# Fitting a minibinder to a SocA-domain protein

How can a small helical protein cover an oily, aromatic patch while satisfying the charges and exposed backbone around it? That is the problem posed by this site on a type II toxin-antitoxin system antitoxin SocA domain-containing protein from Treponema. Every structure and outcome here reflects a computer's prediction of the interface rather than an experiment.

Target sequence: MLQYLLWENKKMTYSALDIAKYVINHEHLQDREISNLRLQKLLYFIQAKVLIKTGNPCFDDEMQAWEFGPVVPVVYHEYKIFGGMDITDEFLIPHITREISSCIIEMLDDCANYPTFQLVNITHAQSPWKNARAKGDKSIITIESIKDYFKKKPA

Starting 69-residue binder: MEESLEEEIRRLLRELMASGKSPRAAREIDSLMGLMFVLAGGDPEFERAMSPAARARYRRVREIAARSQ

Predicted structure:
């Protein structure tokens, strides 16, 4: 079945907004607070984890090197109304495959013990942000730069 | 002649990060950095019309910075 094989080869990505809704909902279920800034750091680490585990990005939305680390601007603008406060929106949970949601949940649990400023500091030390930042404020962080950095991390 | 809101927030952030060692201090650093993040996003209308909730959070951070001196 040629159509079936073509569909199996089709790379599936989510919108970063849907991933953000999933993340916010999950953090609320865990009684964890989440601000717009924290959400941006989590999206970066989730993208990295999915890239390494599956070979494909979780979302294709553009990511940029802002002053306080990587940002997905479309997500930033959605939640900027909260200012620096925790996001209190509630959502219908987007459908996300078990493979991707497992990556998300594992990453969220790994990050749970870090205050947001420490996550920011971690991103400032990594080449995807540093290299994009050297080109100017809000320069694009490519998927390739994320994959290259996290693939080469020594054990 | 007066320190802008952004400059004041950056100064308070530096002071808290230099002194903060506790989980409470970490939460207040996170709060202030989150506010700076939104201001640095380049929305001058947001700065002038800061929501009541954002203003209340800013006041709490200032109080903690004053005590952590």
């Amino acid at each position: 079945m040629l159509q079936y094989l073509l569909w199996e080869n089709k790379k599936m990505t989510y919108s970063a907004l849907d991933i953000a809704k999933y993340v916010i909902n999950h953090e609320h279920l865990q009684d964890r607070e989440i601000s717009n800034l924290r959400l941006q750091k989590l999206l970066y680490f989730i993208q990295a984890k999915v890239l390494i585990k599956t070979g494909n990005p979780c979302f294709d939305d553009e990511m940029q090197a802002w002053e306080f680390g990587p940002v997905v601007p479309v997500v930033y603008h959605e939640y900027k109304i909260f200012g620096g406060m925790d996001i209190t929106d509630e959502f219908l949970i987007p459908h996300i495959t078990r493979e991707i949601s497992s990556c998300i949940i594992e990453m969220l649990d790994d990050c749970a013990n870090y205050p947001t400023f420490q996550l920011v500091n971690i991103t400032h030390a990594q080449s995807p942000w540093k290299n994009a930042r050297a080109k100017g404020d809000k320069s694009i962080i490519t998927i390739e730069s994320i994959k290259d950095y996290f693939k080469k991390k020594p054990a | 002649m007066e320190e802008s809101l952004e400059e004041e927030i950056r100064r308070l952030l530096r002071e808290l990060m230099a002194s903060g060692k506790s989980p409470r201090a970490a939460r207040e650093i996170d709060s202030l950095m989150g506010l700076m993040f939104v201001l640095a996003g380049g929305d001058p209308e947001f700065e002038r019309a800061m929501s009541p909730a954002a203003r209340a959070r800013y006041r709490r951070v200032r109080e903690i910075a004053a005590r952590s001196q």

Mutations always belong to the binder, and each step modifies the parent sequence, the best design so far.

## 1. D30N/V38L/R57V

Binder D30 rests on target P115 and T116 and hydrogen-bonds to the T116 and F117 backbone. V38 touches target G83, its backbone bonding to Y76, while R57 grazes the target's G84–D86 loop.

The sequence containing D30N/V38L/R57V is predicted to bind more loosely. No reliable pose emerges, leaving the cause unclear.

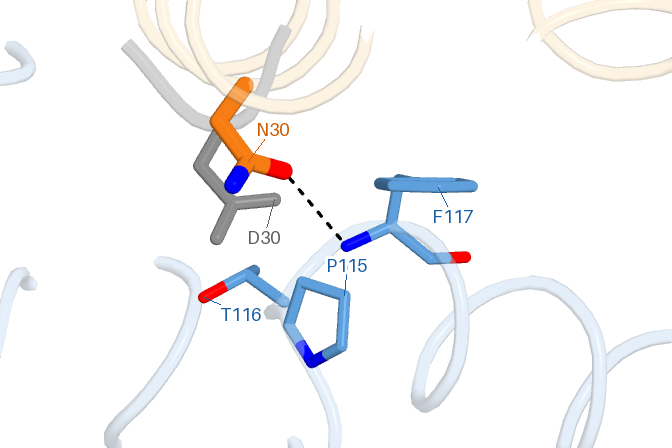
D30N beside target P115, T116 and F117, with the old side chain gray, the new one orange and target residues blue. In every panel, a dashed line is a polar contact in that particular model; the discussion ignores those that don't recur across predictions.

## 2. S31A/D43N/A53N/R57L

Binder D43 forms a salt bridge with target K80. A53 and R57 skim the target around M85, and S31 has no stable partner.

This variant's predicted affinity comes out behind the parent's. The binder shifts, and none of the new residues holds a contact. Losing the charge opposite K80 may contribute.

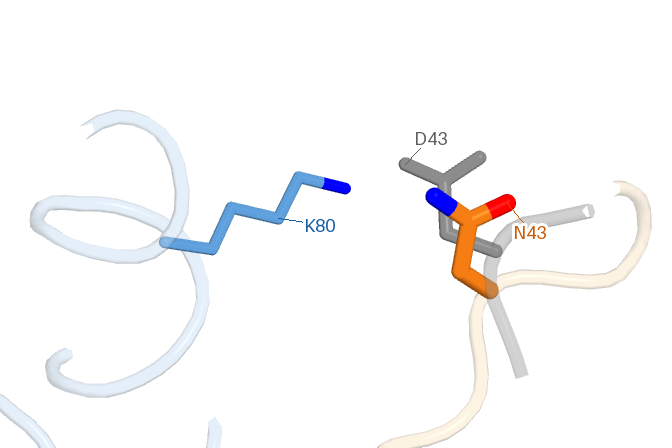
D43N beside target K80.

## 3. S31H/G34H/A53Y

Binder S31 has no regular contact, G34 brushes target L37 and G84, and A53 brushes M85.

When these larger rings are introduced, modelled binding declines. The placement becomes uncertain; crowding where glycine sat is one possibility.

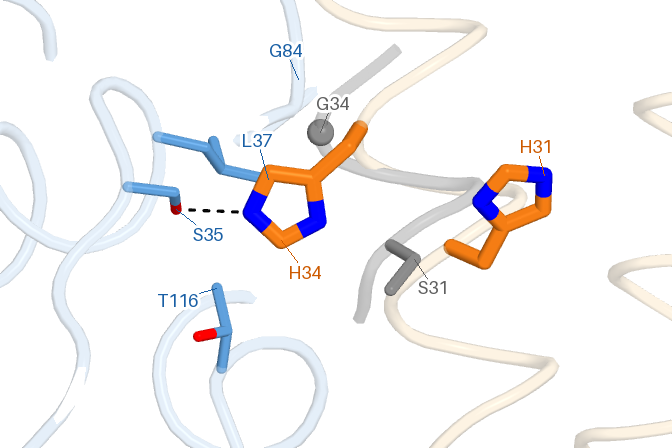
G34H and S31H near target S35, L37, G84 and T116.

## 4. D30N/V38L/R57A

Again, binder D30 bonds to the target's T116–F117 backbone, V38 meets Y76 and G83, and R57 grazes G84–D86.

Here, predicted binding goes down sharply. Only alanine in place of valine at 57 distinguishes this from step 1, but neither variant has a trustworthy pose to explain the gap.

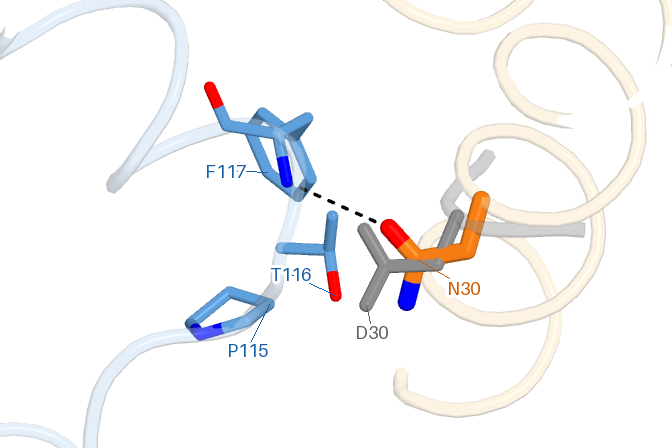
D30N near target P115, T116 and F117.

## 5. M33E/R60Q

Binder M33, on helix 2, nestles among target L37, F68, F117 and V120. R60 makes no lasting contact.

M33E/R60Q is predicted to reduce affinity greatly, and no dependable pose remains. Glutamate is the likelier cause, since burying a charge among hydrocarbons strips away its water without compensation.

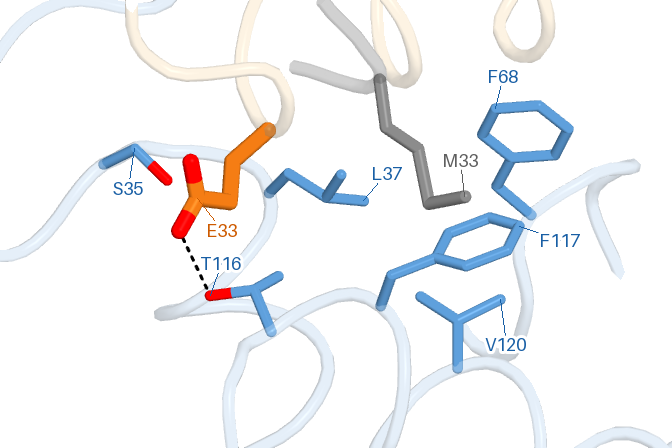
M33E among target L37, F68, F117 and V120.

## 6. L35Q/F37A/R57K

Binder F37 lies against target N36, L37, Q40, W66, F68, V71 and Y76. L35 and R57 only skirt the G84 region.

The sequence containing these mutations is expected to bind more loosely. Its pose is unresolved, but alanine would plausibly leave the ring's pocket empty.

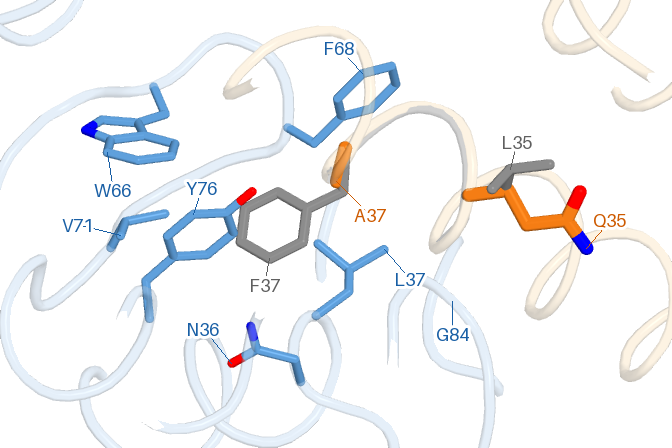
F37A and L35Q with target residues including W66, F68, Y76 and G84.

## 7. M33F/V38G/D43R

Binder M33 fills the hollow by target F68 and F117, V38 meets Y76 and G83, and D43 pairs with K80.

Computed affinity comes out far behind, without a settled pose. Arginine could repel target K80 and glycine could loosen the helix, so this says little about phenylalanine alone.

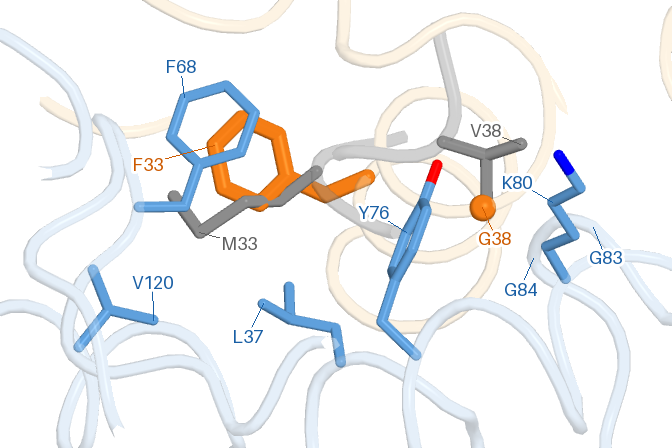
M33F and V38G near target L37, F68, Y76, G83 and V120.

## 8. M33I/L35Y/R57K

Binder M33 contacts target L37, F68, F117 and V120, while L35 and R57 lie at the fringe near G84.

With these mutations introduced, predicted binding holds about steady, and the parent stays. I33 keeps target L37, F68 and F117 but misses V120, Y35 only brushes G84, and K57 has no stable contact. The hollow apparently tolerates another hydrophobic shape.

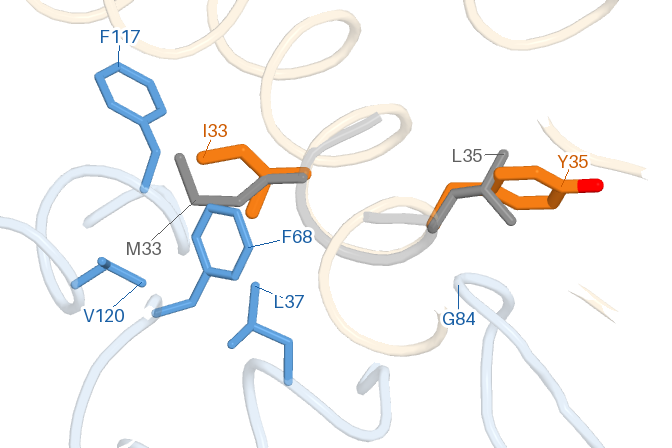
M33I and L35Y near target L37, F68, G84, F117 and V120.

## 9. A26M/D30Y/M36V

Binder A26 sits against target P115 and F117, D30 bonds to the neighboring backbone, and M36 leans on F68.

Modelled binding goes down steeply, with no convincing pose. Tyrosine probably cannot reproduce aspartate's short-range hydrogen bonds, though the other mutations may also matter.

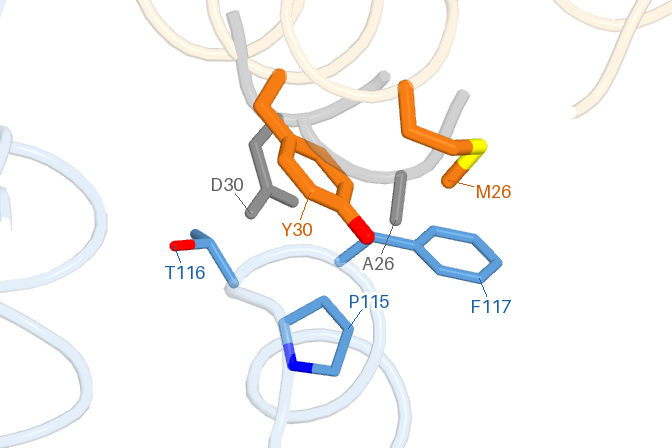
D30Y and A26M beside target P115, T116 and F117.

## 10. M33F/G34N/G41A/M50Q

Binder M33 occupies the hydrophobic hollow. G34 grazes target L37 and G84, G41 grazes W66, Y76 and K138, and M50 has no steady partner.

This combination is predicted to enhance affinity and becomes the parent sequence. F33 keeps methionine's partners, and N34 hydrogen-bonds to target S35 while touching G84. A41 settles against W66 and Y76, its backbone bonding to K138. Binder A40 now meets F68, while Q50 remains unengaged. Replacing the glycines may both fill gaps and stiffen helix 2, but no mutation can take sole credit.

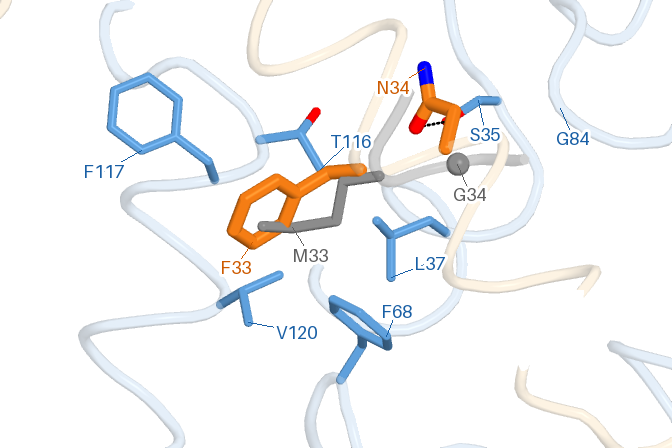
M33F and G34N with target S35, L37, F68, G84, F117 and V120.

## 11. F37I/F46M/R57K

Binder F37 fills the pocket lined by target W66, F68 and Y76. F46 covers G83, and R57 has no persistent contact.

The sequence containing F37I/F46M/R57K is predicted to bind much more loosely and lacks a credible pose. Together with step 6, this suggests that the pocket needs a broad ring.

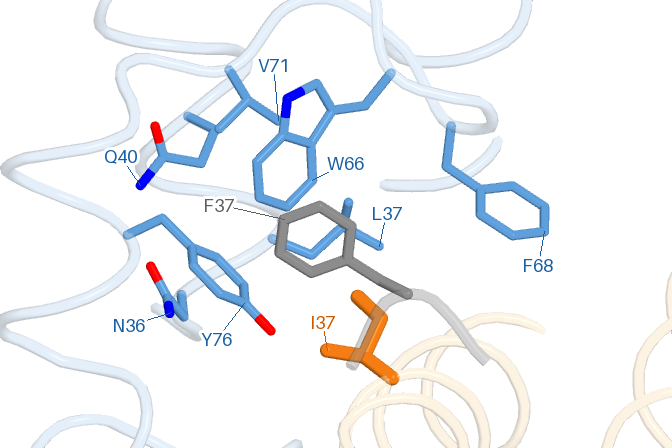
F37I among target N36, L37, Q40, W66, F68, V71 and Y76.

## 12. R10T/D30Y/M36F

Binder R10, initially paired with target E67, has no steady contact in this parent. D30 holds the T116–F117 backbone, and M36 touches F68.

Expected affinity comes out far behind the parent's. The pose is again indeterminate, with D30Y a suspect shared with step 9.

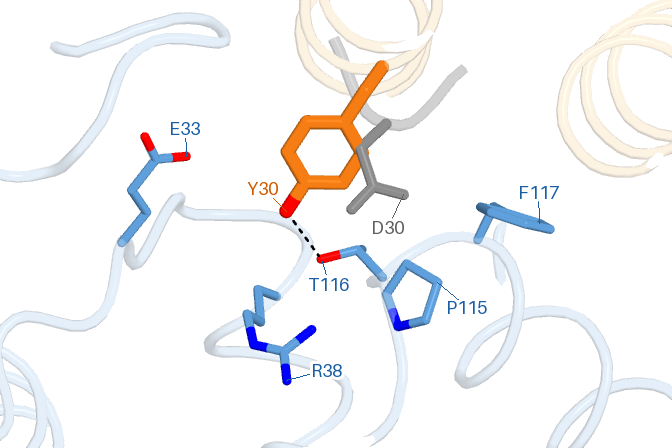
D30Y near target E33, R38, P115, T116 and F117.

## 13. D30Y/M36H/A40M/A41I

Binder D30 bonds to the target backbone, M36 and A40 touch F68, and A41 meets W66, Y76 and K138.

When these mutations enter the parent, predicted binding declines sharply and no clear pose survives. Extra bulk may crowd the site. Every D30Y variant also changes position 36, so their effects cannot be separated.

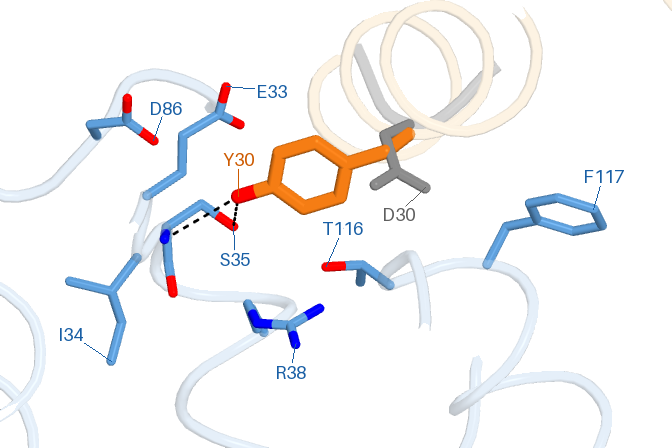
D30Y near target E33, S35, R38, T116 and F117.

## 14. V38M/F46W/R57Q

Binder V38 and F46 both rest on target G83, while R57 is unengaged.

Computed binding goes up substantially, making this the parent sequence. M38 reaches target Y76 and K80 as well as G83, and W46 stays on G83. Q57 lies along G83–M85 and hydrogen-bonds to the G84 backbone, as N34 now does too. Binder A53 and A56 meet target F82 and M85, respectively. A closer fit of helix 3 to this loop probably helps.

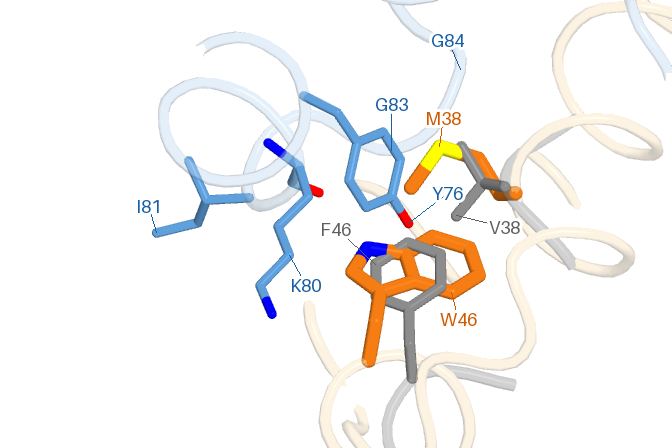
V38M and F46W near target Y76, K80, I81, G83 and G84.

## 15. K21P/A40T/A53R

Binder K21 sits in a loop without a target partner, A40 touches target F68, and A53 touches F82.

K21P/A40T/A53R is predicted to enhance affinity and is carried forward. R53 hydrogen-bonds to the target's I81 backbone, T40 keeps F68, and P21 stays unengaged. Binder F37 trades F68 for Q40, N34 loses its G84 bond, and A56 leaves M85. The new bond or a stiffer loop might help, but these mixed changes offer no clear explanation.

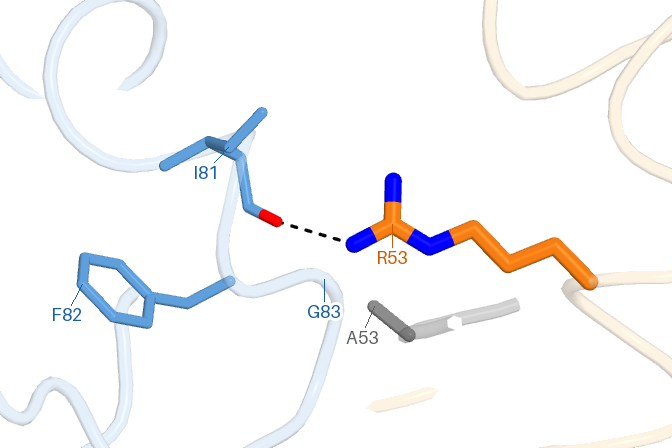
A53R near target I81, F82 and G83, with the old binder laid onto the new pose.

## 16. W46N/I64A

Binder W46 covers target G83, and I64 has no regular contact.

The sequence containing W46N/I64A is predicted to bind more tightly and becomes the parent. N46 lies against target K80 and hydrogen-bonds to its backbone; A64 remains unengaged. Binder Q50 now bonds to the I81 backbone and touches G83, and R27 forms a salt bridge with target E33, although M38 loses Y76 and K80. A small amide seems better suited to this exposed backbone than a bulky ring.

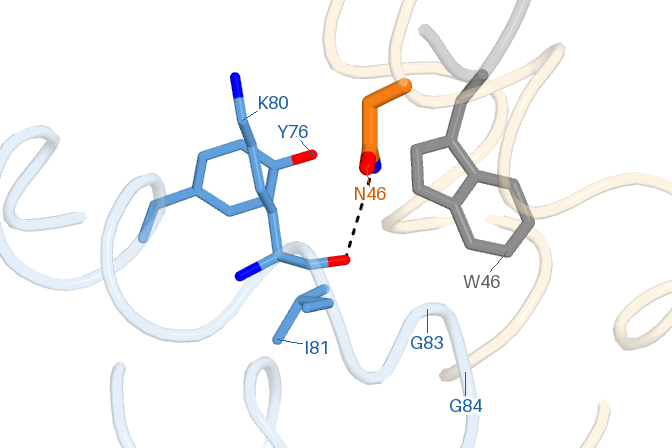
W46N near target Y76, K80, I81, G83 and G84.

## 17. D30N/M38V/Q50A/Q57R

Binder D30 bonds to the target's T116–F117 backbone and M38 touches G83. Q50 and Q57 bond to the backbone of I81 and G84, respectively.

Predicted affinity comes out far behind the parent's. N30 and V38 preserve their predecessors' contacts, but A50 disengages and R57 keeps only target M85. Binder E45 gains a salt bridge to target K80, while the A26–P115, R27–E33 and F33–L37 binder–target contacts disappear. Losing the glutamines' hydrogen bonds is a plausible cause, though it is not isolated.

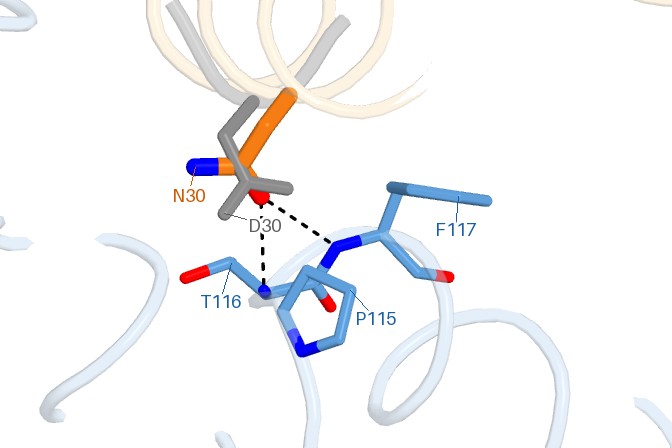
D30N with target P115, T116 and F117.

## What the target asks for

The best design comes from step 16, with a confidently modelled interface and predicted binding far better than the start's.

Final sequence: MEESLEEEIRRLLRELMASGPSPRAAREIDSLFNLMFMLTAGDPENERAQSPRARAQYRRVREAAARSQ

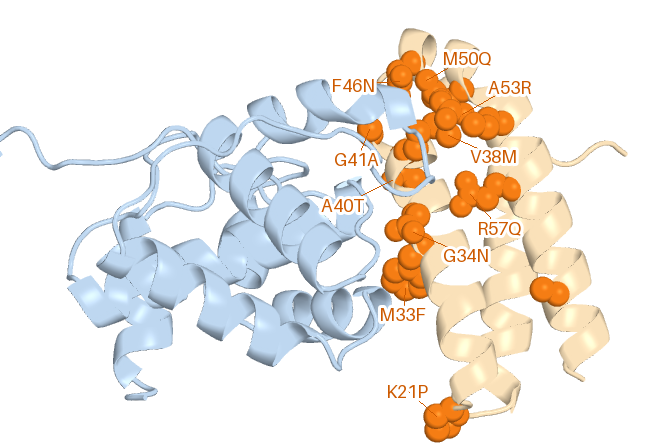
The final complex, with the target pale blue, the binder pale orange and side chains that differ from the start as orange spheres.

The predictions favor a hydrophobic center on binder helix 2: phenylalanine at 37 against target W66, V71 and Y76, and a nonpolar residue at 33 among L37, F68, F117 and V120. Alanine suits 41, and methionines at 36 and 38 cover target F68 and G83.

Around that center, they favor hydrogen-bonding side chains. Binder D30 meets the T116–F117 backbone and N34 meets S35, while N46, Q50, R53 and Q57 follow the target backbone from K80 to G84. Binder R10, R27 and D43 complement target E67, E33 and K80, respectively.

Since mutations always came in groups, the warnings are tentative. The predictions argue against a charge at binder position 33, a smaller side chain at 37, tyrosine at 30, loss of the acid at 43, and removal of the glutamines at 50 and 57.